The target is TsaE from Chitinophaga, a protein involved in making the tRNA modification threonylcarbamoyladenosine.

Target sequence: MEWTFSQEELSATAASFWQHYKGQHIFTLEGPMGAGKTTFVKALCAARGVEDATASPTFSIINEYAFSENGQQYSIYHLDLYRLKDEEEAIAAGVEDTLYREHAISFVEWPDIISDLLPPETVRLQLSVLPDKKRLLRVG

The starting design is a minibinder of 82 residues: DRELLRRYSEDDLRSFARMVANFFQNGREKGLSIEEATQKALARMSRKLNRDEVAFVMRRYPDIFSKVPRDEFDALYRIVAQ

Co-folded model of the target and the binder:
């Protein structure tokens, strides 16, 4: 599954993504620095009904975005593991607990150190930069 | 098991069940025997649940183990409940 999109198409791409992956909970998101990974995650959050991203300009490796669906509270977690050394540090920082939380969806950047924590059904996303300021999102 | 219900929410216990299922399945995918995968899952859970508590969440939330083949779930439970 692939999407090619411009900045203008970002919201539509996010909506289309969820039409295909709404039942999935854990995603890895890989791509070069500057590919727009954080911008893409925020678009995915908006497409699920997250109204205001909490502005938390922190050192935090786990960012939480809340939404409601059918009367149930859910969270989208954006995990950036770049600064972590190994699995033990990730566990100590709450990554394992976050990945397995009920009513939660996780997007994990830099997942290599936690490969053993990821369930087999983890969906792997690759975000690439194309000419003309477009992006390619590839699943798998 | 009654103390476990006082200590943890239903959501917490379901999360623990999913961890058990995942750690077991990851071991199996790496070629570990059922016994080896079970012991590894128990070791990874040891900071959260002891063996009896793992057996309890497996009994309480069998739906969470739906992705585990039935024969492997039965074998996993048998080892955990020894």
């Amino acid at each position: 599954m692939e999407w090619t999109f411009s900045q203008e198409e970002l919201s539509a791409t996010a909506a289309s993504f969820w039409q295909h992956y709404k039942g999935q909970h854990i995603f890895t998101l890989e791509g070069p620095m500057g590919a727009g990974k954080t911008t893409f995650v925020k678009a995915l959050c908006a497409a699920r009904g997250v109204e205001d991203a909490t502005a938390s300009p922190t050192f935090s490796i786990i960012n939480e975005y809340a939404f409601s669906e059918n009367g149930q509270q859910y969270s989208i977690y954006h995990l950036d593991l770049y600064r972590l050394k190994d699995e033990e540090e990730a566990i100590a920082a709450g990554v394992e607990d976050t990945l397995y939380r009920e009513h939660a969806i996780s997007f994990v950047e830099w997942p290599d150190i936690i490969s053993d924590l990821l369930p087999p059904e983890t969906v792997r996303l690759q975000l690439s930069v194309l000419p003309d300021k477009k992006r390619l999102l590839r699943v798998g | 098991d009654r103390e476990l219900l006082r200590r943890y929410s239903e959501d917490d216990l379901r999360s623990f069940a999913r961890m058990v299922a995942n750690f077991f399945q990851n071991g199996r995918e790496k070629g570990l025997s059922i016994e080896e995968a079970t012991q590894k899952a128990l070791a990874r859970m040891s900071r959260k649940l002891n063996r009896d508590e793992v057996a309890f969440v497996m009994r309480r939330y069998p739906d969470i183990f739906s992705k585990v083949p039935r024969d492997e779930f039965d074998a996993l439970y048998r080892i955990v409940a020894q």

The site combines helical residues of the target, including Glu87, Glu96, Asp97, Tyr100, Asp116 and Leu117, with loop residues such as Glu102, Leu118, Pro119 and Pro120. The binder faces it mainly with helix 2. All structures and effects on binding here are a model's predictions, and none has been measured. Each trial makes a mutation in the binder and compares it with the reference, the best design so far, which is initially the starting design.

Problem: Is N22Y, in helix 2, likely to strengthen binding?

Solution: No, it probably weakens it greatly. The binder's Asn22 lies against the target's Tyr100 and Pro119, hydrogen bonding to Tyr100 and the backbone of Leu117. With tyrosine here, the binder cannot be placed reliably on the target. The large ring may not fit so close an approach.

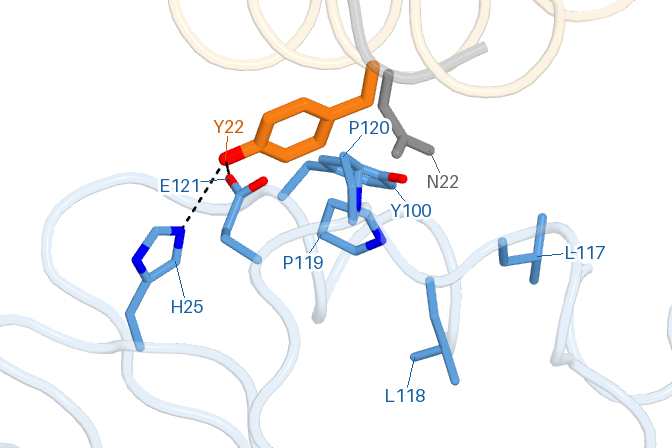
N22Y beside the target's Tyr100, Leu117 and Pro119, with the old side chain gray, the new one orange and target residues blue. Each close-up shows one of several predicted models, with close polar atoms joined by dashes; the text goes by what most predictions agree on, which may be fewer bonds.

Problem: Is K67Q, in a loop, expected to be harmful or helpful?

Solution: Neither, apparently. The binder's Lys67 only grazes the target's Glu121, as does glutamine. The positive charge seems to contribute little, and the reference stays.

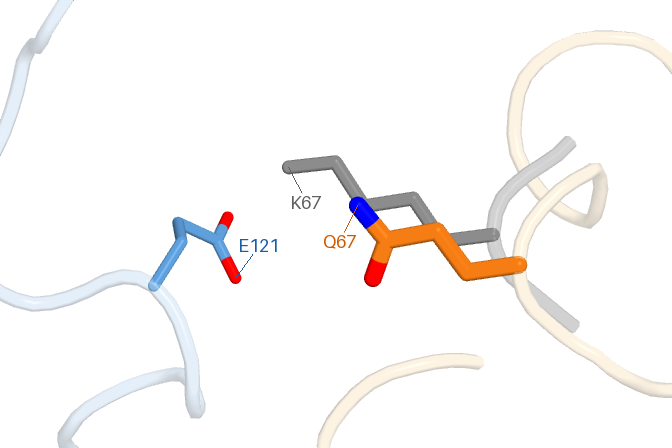
K67Q near the target's Glu121.

Problem: How would you characterise the predicted effect of K67G on binding?

Solution: Neutral: modelled binding is about the same. Glycine gives up even the faint contact with the target's Glu121, suggesting that the interface does not depend on this side chain.

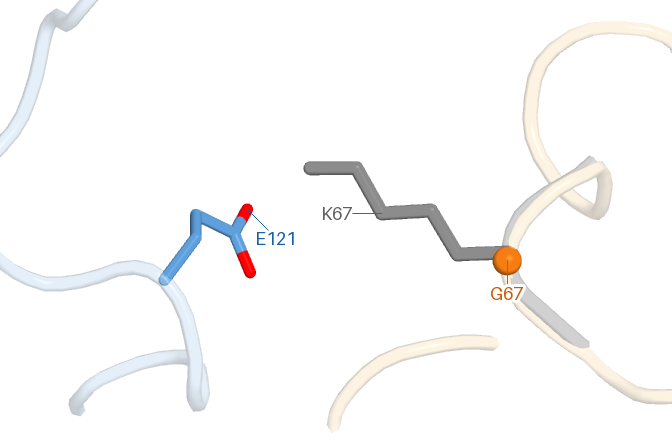
K67G and the target's Glu121.

Problem: Is binding predicted to be tighter or looser after K67R?

Solution: Neither, really. Arginine reaches the target's Glu121, resting against it and forming a salt bridge, yet brings no clear benefit. An ion pair at the rim may barely repay the cost of displacing water. Lys67 stays in the reference.

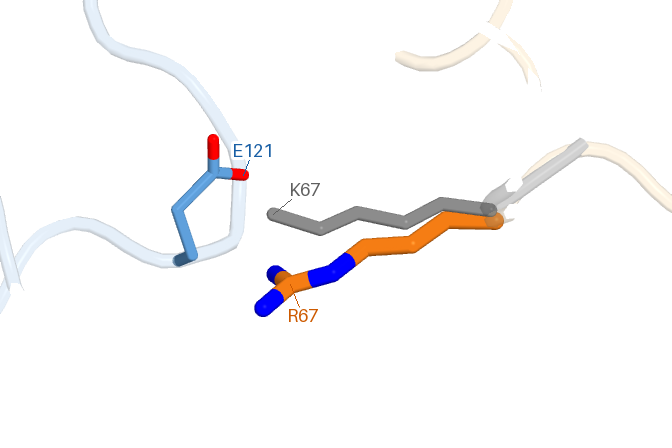
K67R alongside the target's Glu121.

Problem: What is M19I, in helix 2, expected to do to affinity for the target?

Solution: It is predicted to lower it sharply. The binder's Met19 rests against the target's Tyr100, whereas the isoleucine variant finds no dependable binding position. Isoleucine is shorter and branches next to the backbone, so it may be unable to follow the surface as flexible methionine does.

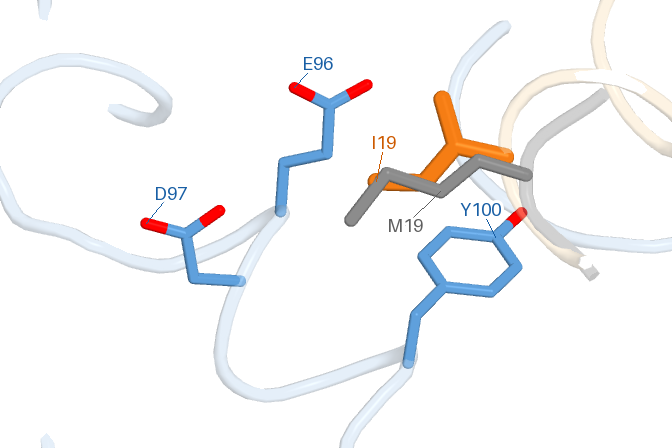
M19I near the target's Glu96, Asp97 and Tyr100.

Problem: Is R44D, in helix 3, likely to strengthen binding?

Solution: No, it probably weakens it severely. The binder's Arg44 forms a salt bridge with the target's Glu87. With aspartate, no convincing complex emerges. The likely reason is that a short, negative side chain both removes the bridge and faces an acidic patch.

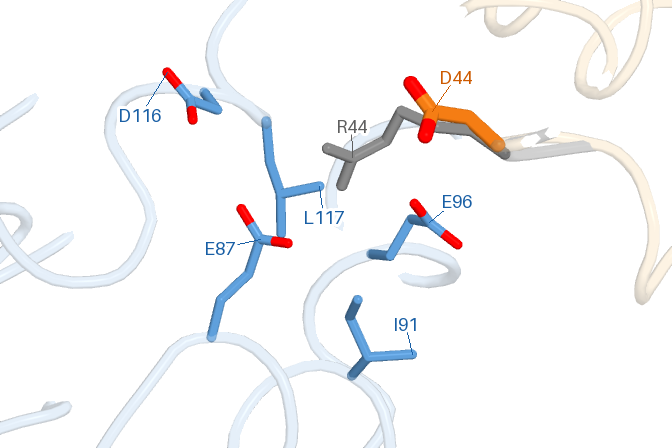
R44D, laid onto the reference's pose, near the target's Glu87, Glu96 and Asp116.

Problem: Is F23Y, in helix 2, expected to be harmful or helpful?

Solution: Helpful, apparently. The binder's Phe23 only brushes the target's Glu96 and Leu117. Tyrosine hydrogen bonds to Glu96 and settles against Leu117. A ring tipped with a hydroxyl seems well suited to a spot where a carboxylate adjoins a hydrophobic side chain. F23Y enters the reference.

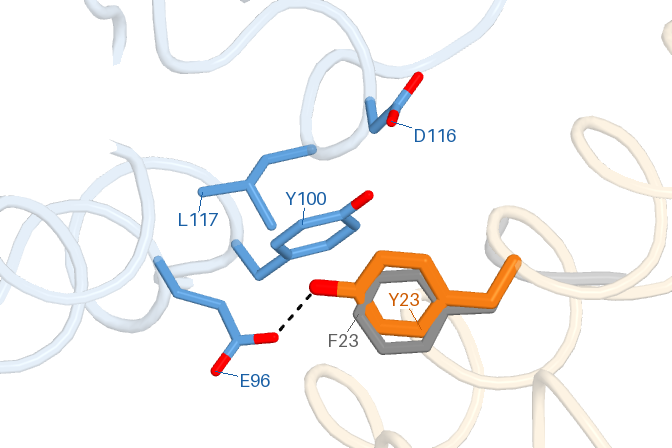
F23Y with the target's Glu96 and Leu117.

Problem: How would you characterise the predicted effect of K48R, in a loop?

Solution: Neutral: computed binding is essentially unaltered. The binder's Lys48 pairs with the target's Asp97, and arginine keeps that salt bridge while also reaching Glu96. Either positive side chain seems adequate, and Lys48 is retained.

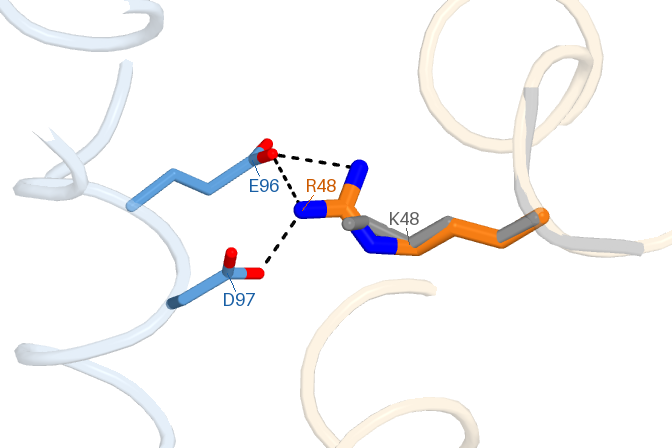
K48R facing the target's Glu96 and Asp97.

Problem: Is binding predicted to be tighter or looser after S15I, in helix 2?

Solution: Much looser, in the model. The binder's Ser15 nestles against the target's Tyr100 and hydrogen bonds to its backbone. Isoleucine touches Tyr100 and Glu102 but loses that bond, and the binder's Asp11 and Arg14 no longer lie against Glu102. The bulkier side chain may push this end of the helix out of place.

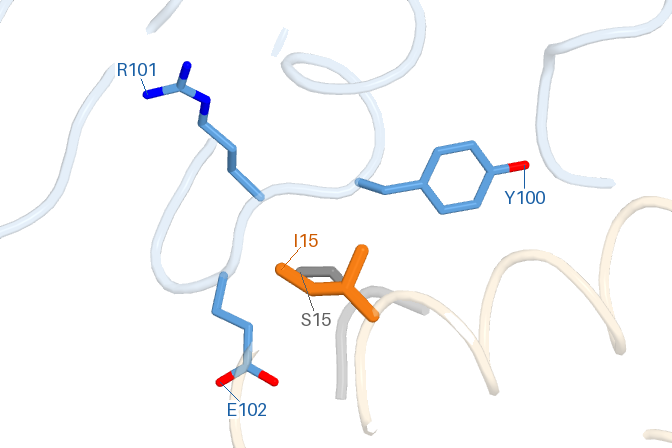
S15I beside the target's Tyr100, Arg101 and Glu102.

Problem: What is N22L expected to do to affinity for the target?

Solution: It lowers predicted affinity greatly. Leucine contacts the target's Tyr100, Leu117 and Pro119, without the hydrogen bonds of the binder's Asn22. Hydrophobic neighbours evidently do not guarantee a home for a hydrophobic side chain. Like tyrosine, leucine may be too bulky here.

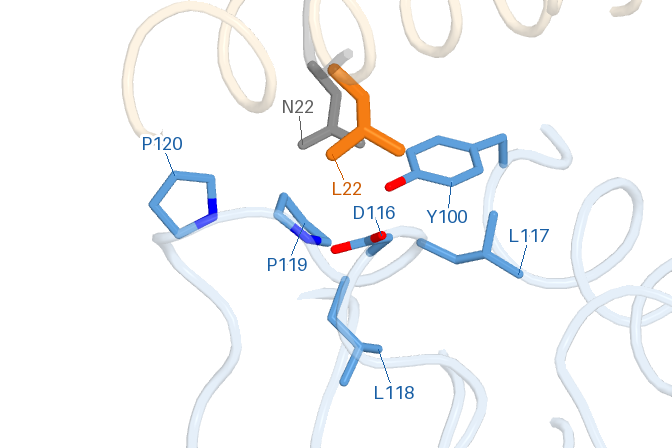
N22L among the target's Tyr100, Leu117 and Pro119.

Problem: Is M19L likely to strengthen binding?

Solution: No, it probably weakens it. In the current reference, the binder's Met19 lies against the target's Glu96 and Tyr100, and leucine touches the same residues, so the contacts alone do not explain the loss. Taken with M19I, it suggests a preference for a long, unbranched side chain.

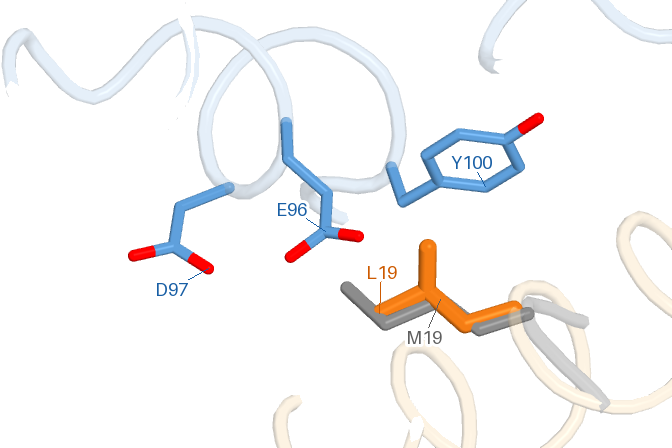
M19L against the target's Glu96 and Tyr100.

Problem: Is R70E, in helix 5, expected to be harmful or helpful?

Solution: Helpful, apparently, and R70E joins F23Y in the reference. Neither side chain makes lasting contact with the target. Elsewhere, the binder's Asn26 gains contact with the target's Pro120, while Asn22 loses its hydrogen bonds to the target's Tyr100 and Leu117. These shifts do not readily explain the gain, which may arise indirectly through the binder's own fold.

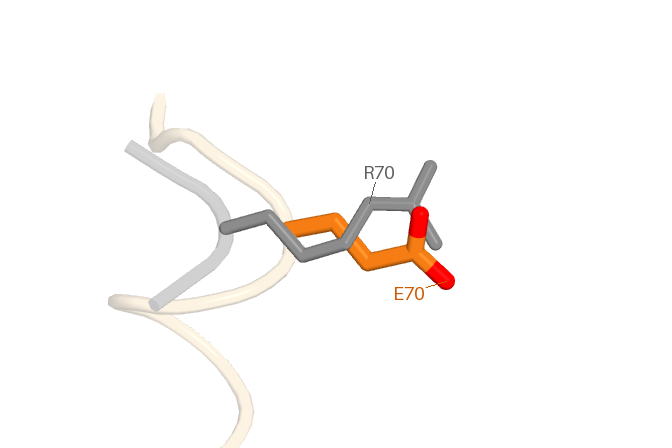
R70E, with no target residue close enough to be drawn.

Problem: How would you characterise the predicted effect of R14G, in helix 2?

Solution: Strongly unfavourable: modelled binding suffers greatly. The binder's Arg14 lies along the target's Glu102 and forms a salt bridge with it. Glycine loses these contacts and also tends to destabilise helices, so either effect could contribute. The binder's Asn22 regains its hydrogen bond to the target's Tyr100, evidently without compensating.

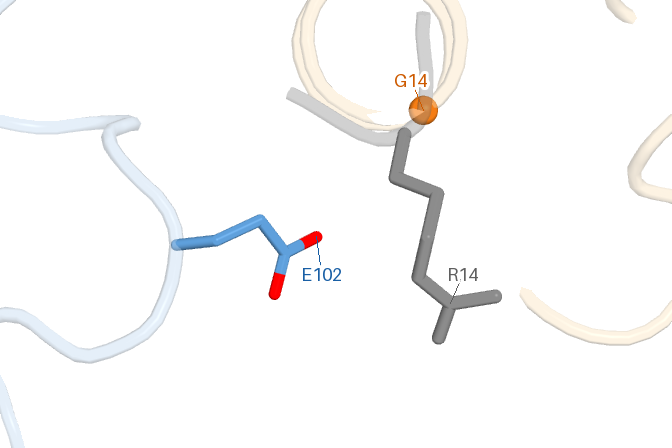
R14G opposite the target's Glu102.

Problem: Is binding predicted to be tighter or looser after K30R, in helix 2?

Solution: Neither, really. The binder's Lys30 and its arginine replacement each form a salt bridge with the target's Asp116. The shape of the charged group seems unimportant here, and the reference keeps lysine.

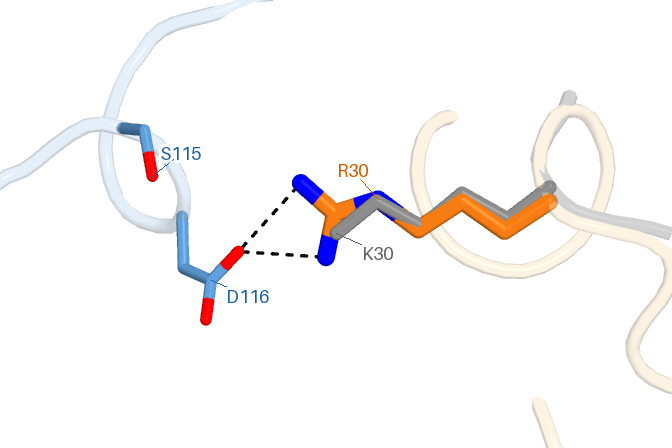
K30R near the target's Ser115 and Asp116.

Problem: What is R44K expected to do to affinity for the target?

Solution: It is predicted to lower it. Lysine preserves the salt bridge to the target's Glu87, and the binder's Lys67 gains one to the target's Glu121, so no lost contact accounts for the decline. Arginine's longer reach and broader charged group may suit this acidic patch better.

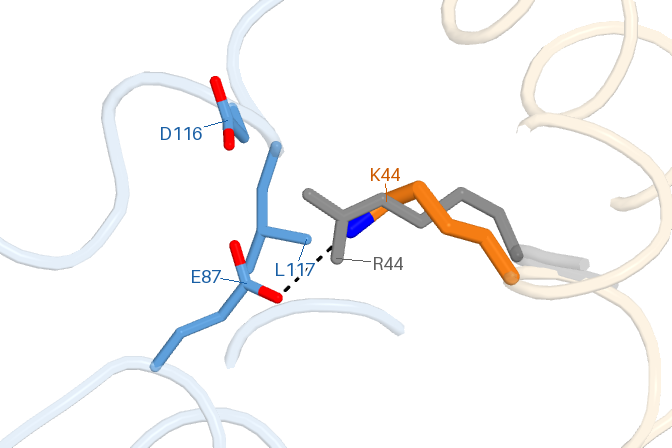
R44K near the target's Glu87, Asp116 and Leu117.

Problem: Is N22S likely to strengthen binding?

Solution: Yes, likely. In the reference, the binder's Asn22 touches the target's Tyr100, Pro119 and Pro120, and serine keeps to Tyr100 and Pro119. Contact with Pro120 passes to the binder's Gln25, while its Asn26 and Glu29 lose theirs. Since tyrosine and leucine fare badly here, the simplest inference is that a small side chain lets the helix sit more comfortably. N22S is carried into the reference.

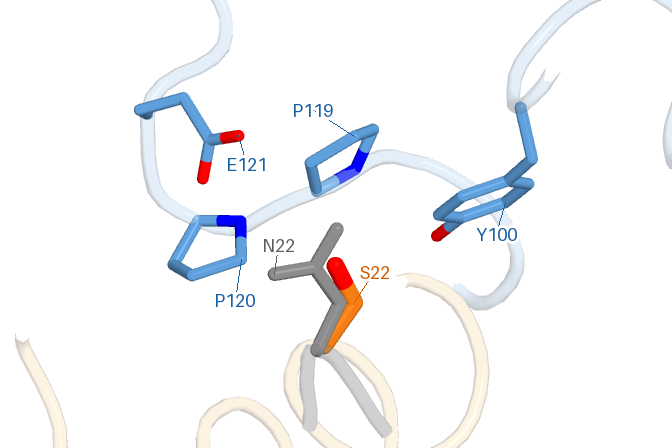
N22S beside the target's Tyr100, Pro119 and Pro120.

Problem: Is S15D expected to be harmful or helpful?

Solution: Very harmful, apparently. Aspartate still touches the target's Tyr100, but hydrogen bonds to the backbone of Glu102 instead of that of Tyr100. The binder's Asp11 and Arg14 lose their close fit against Glu102, its Arg18 shifts its packing from Tyr100 to Glu102, and its Ser22 gains a hydrogen bond to Tyr100. As with isoleucine, replacing the small hydroxyl side chain seems to unsettle the neighbourhood, and a negative charge near Glu102 may add to the cost.

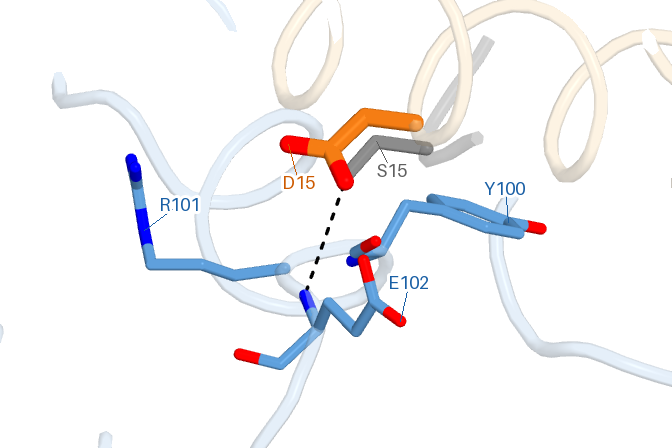
S15D near the target's Tyr100, Arg101 and Glu102.

The best design overall carries N22S+F23Y+R70E. It is predicted to bind far better than the starting design, and its interface is modelled with confidence.

Final sequence: DRELLRRYSEDDLRSFARMVASYFQNGREKGLSIEEATQKALARMSRKLNRDEVAFVMRRYPDIFSKVPEDEFDALYRIVAQ

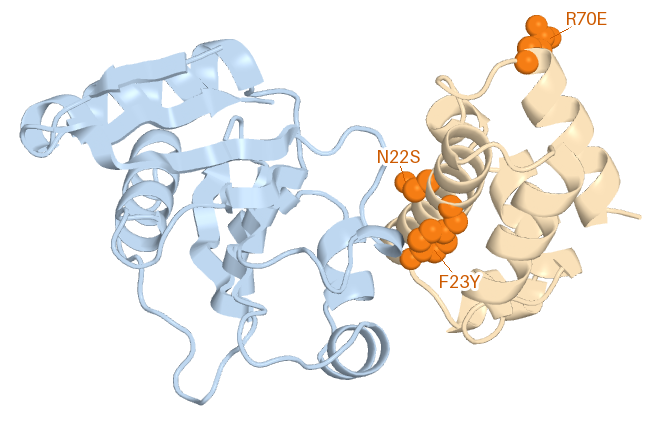
The final complex, with the target pale blue, the binder pale orange and the side chains of N22S+F23Y+R70E as orange spheres.

For this target, the predictions favour a helix fitted closely around its Tyr100. The binder's position 15 calls for serine, bonded to the backbone of that tyrosine, position 19 for flexible methionine, and position 22 for a small residue such as serine beside the target's Pro119. Tyrosine at binder position 23 serves both the target's Glu96 and Leu117. In the final model, the binder's Gln25 also meets the target's Pro120 and its Asn26 bonds to the backbone of Leu118, though neither is mutated here.

Around this centre, the predictions favour positive side chains facing the target's acids. The binder's Arg14 pairs with Glu102, as does the untested Arg18, and Arg44, preferred over lysine, reaches Glu87 and Asp116. Lysine or arginine serves at binder positions 30 and 48, opposite Asp116 and Asp97. Position 67 is tolerant, and glutamate is favoured at 70 for reasons that remain unclear. The changes to avoid are bulk at 15 or 22, branching at 19, glycine at 14, and negative charge at 15 or 44. Extra salt bridges at the rim bring no clear predicted gain.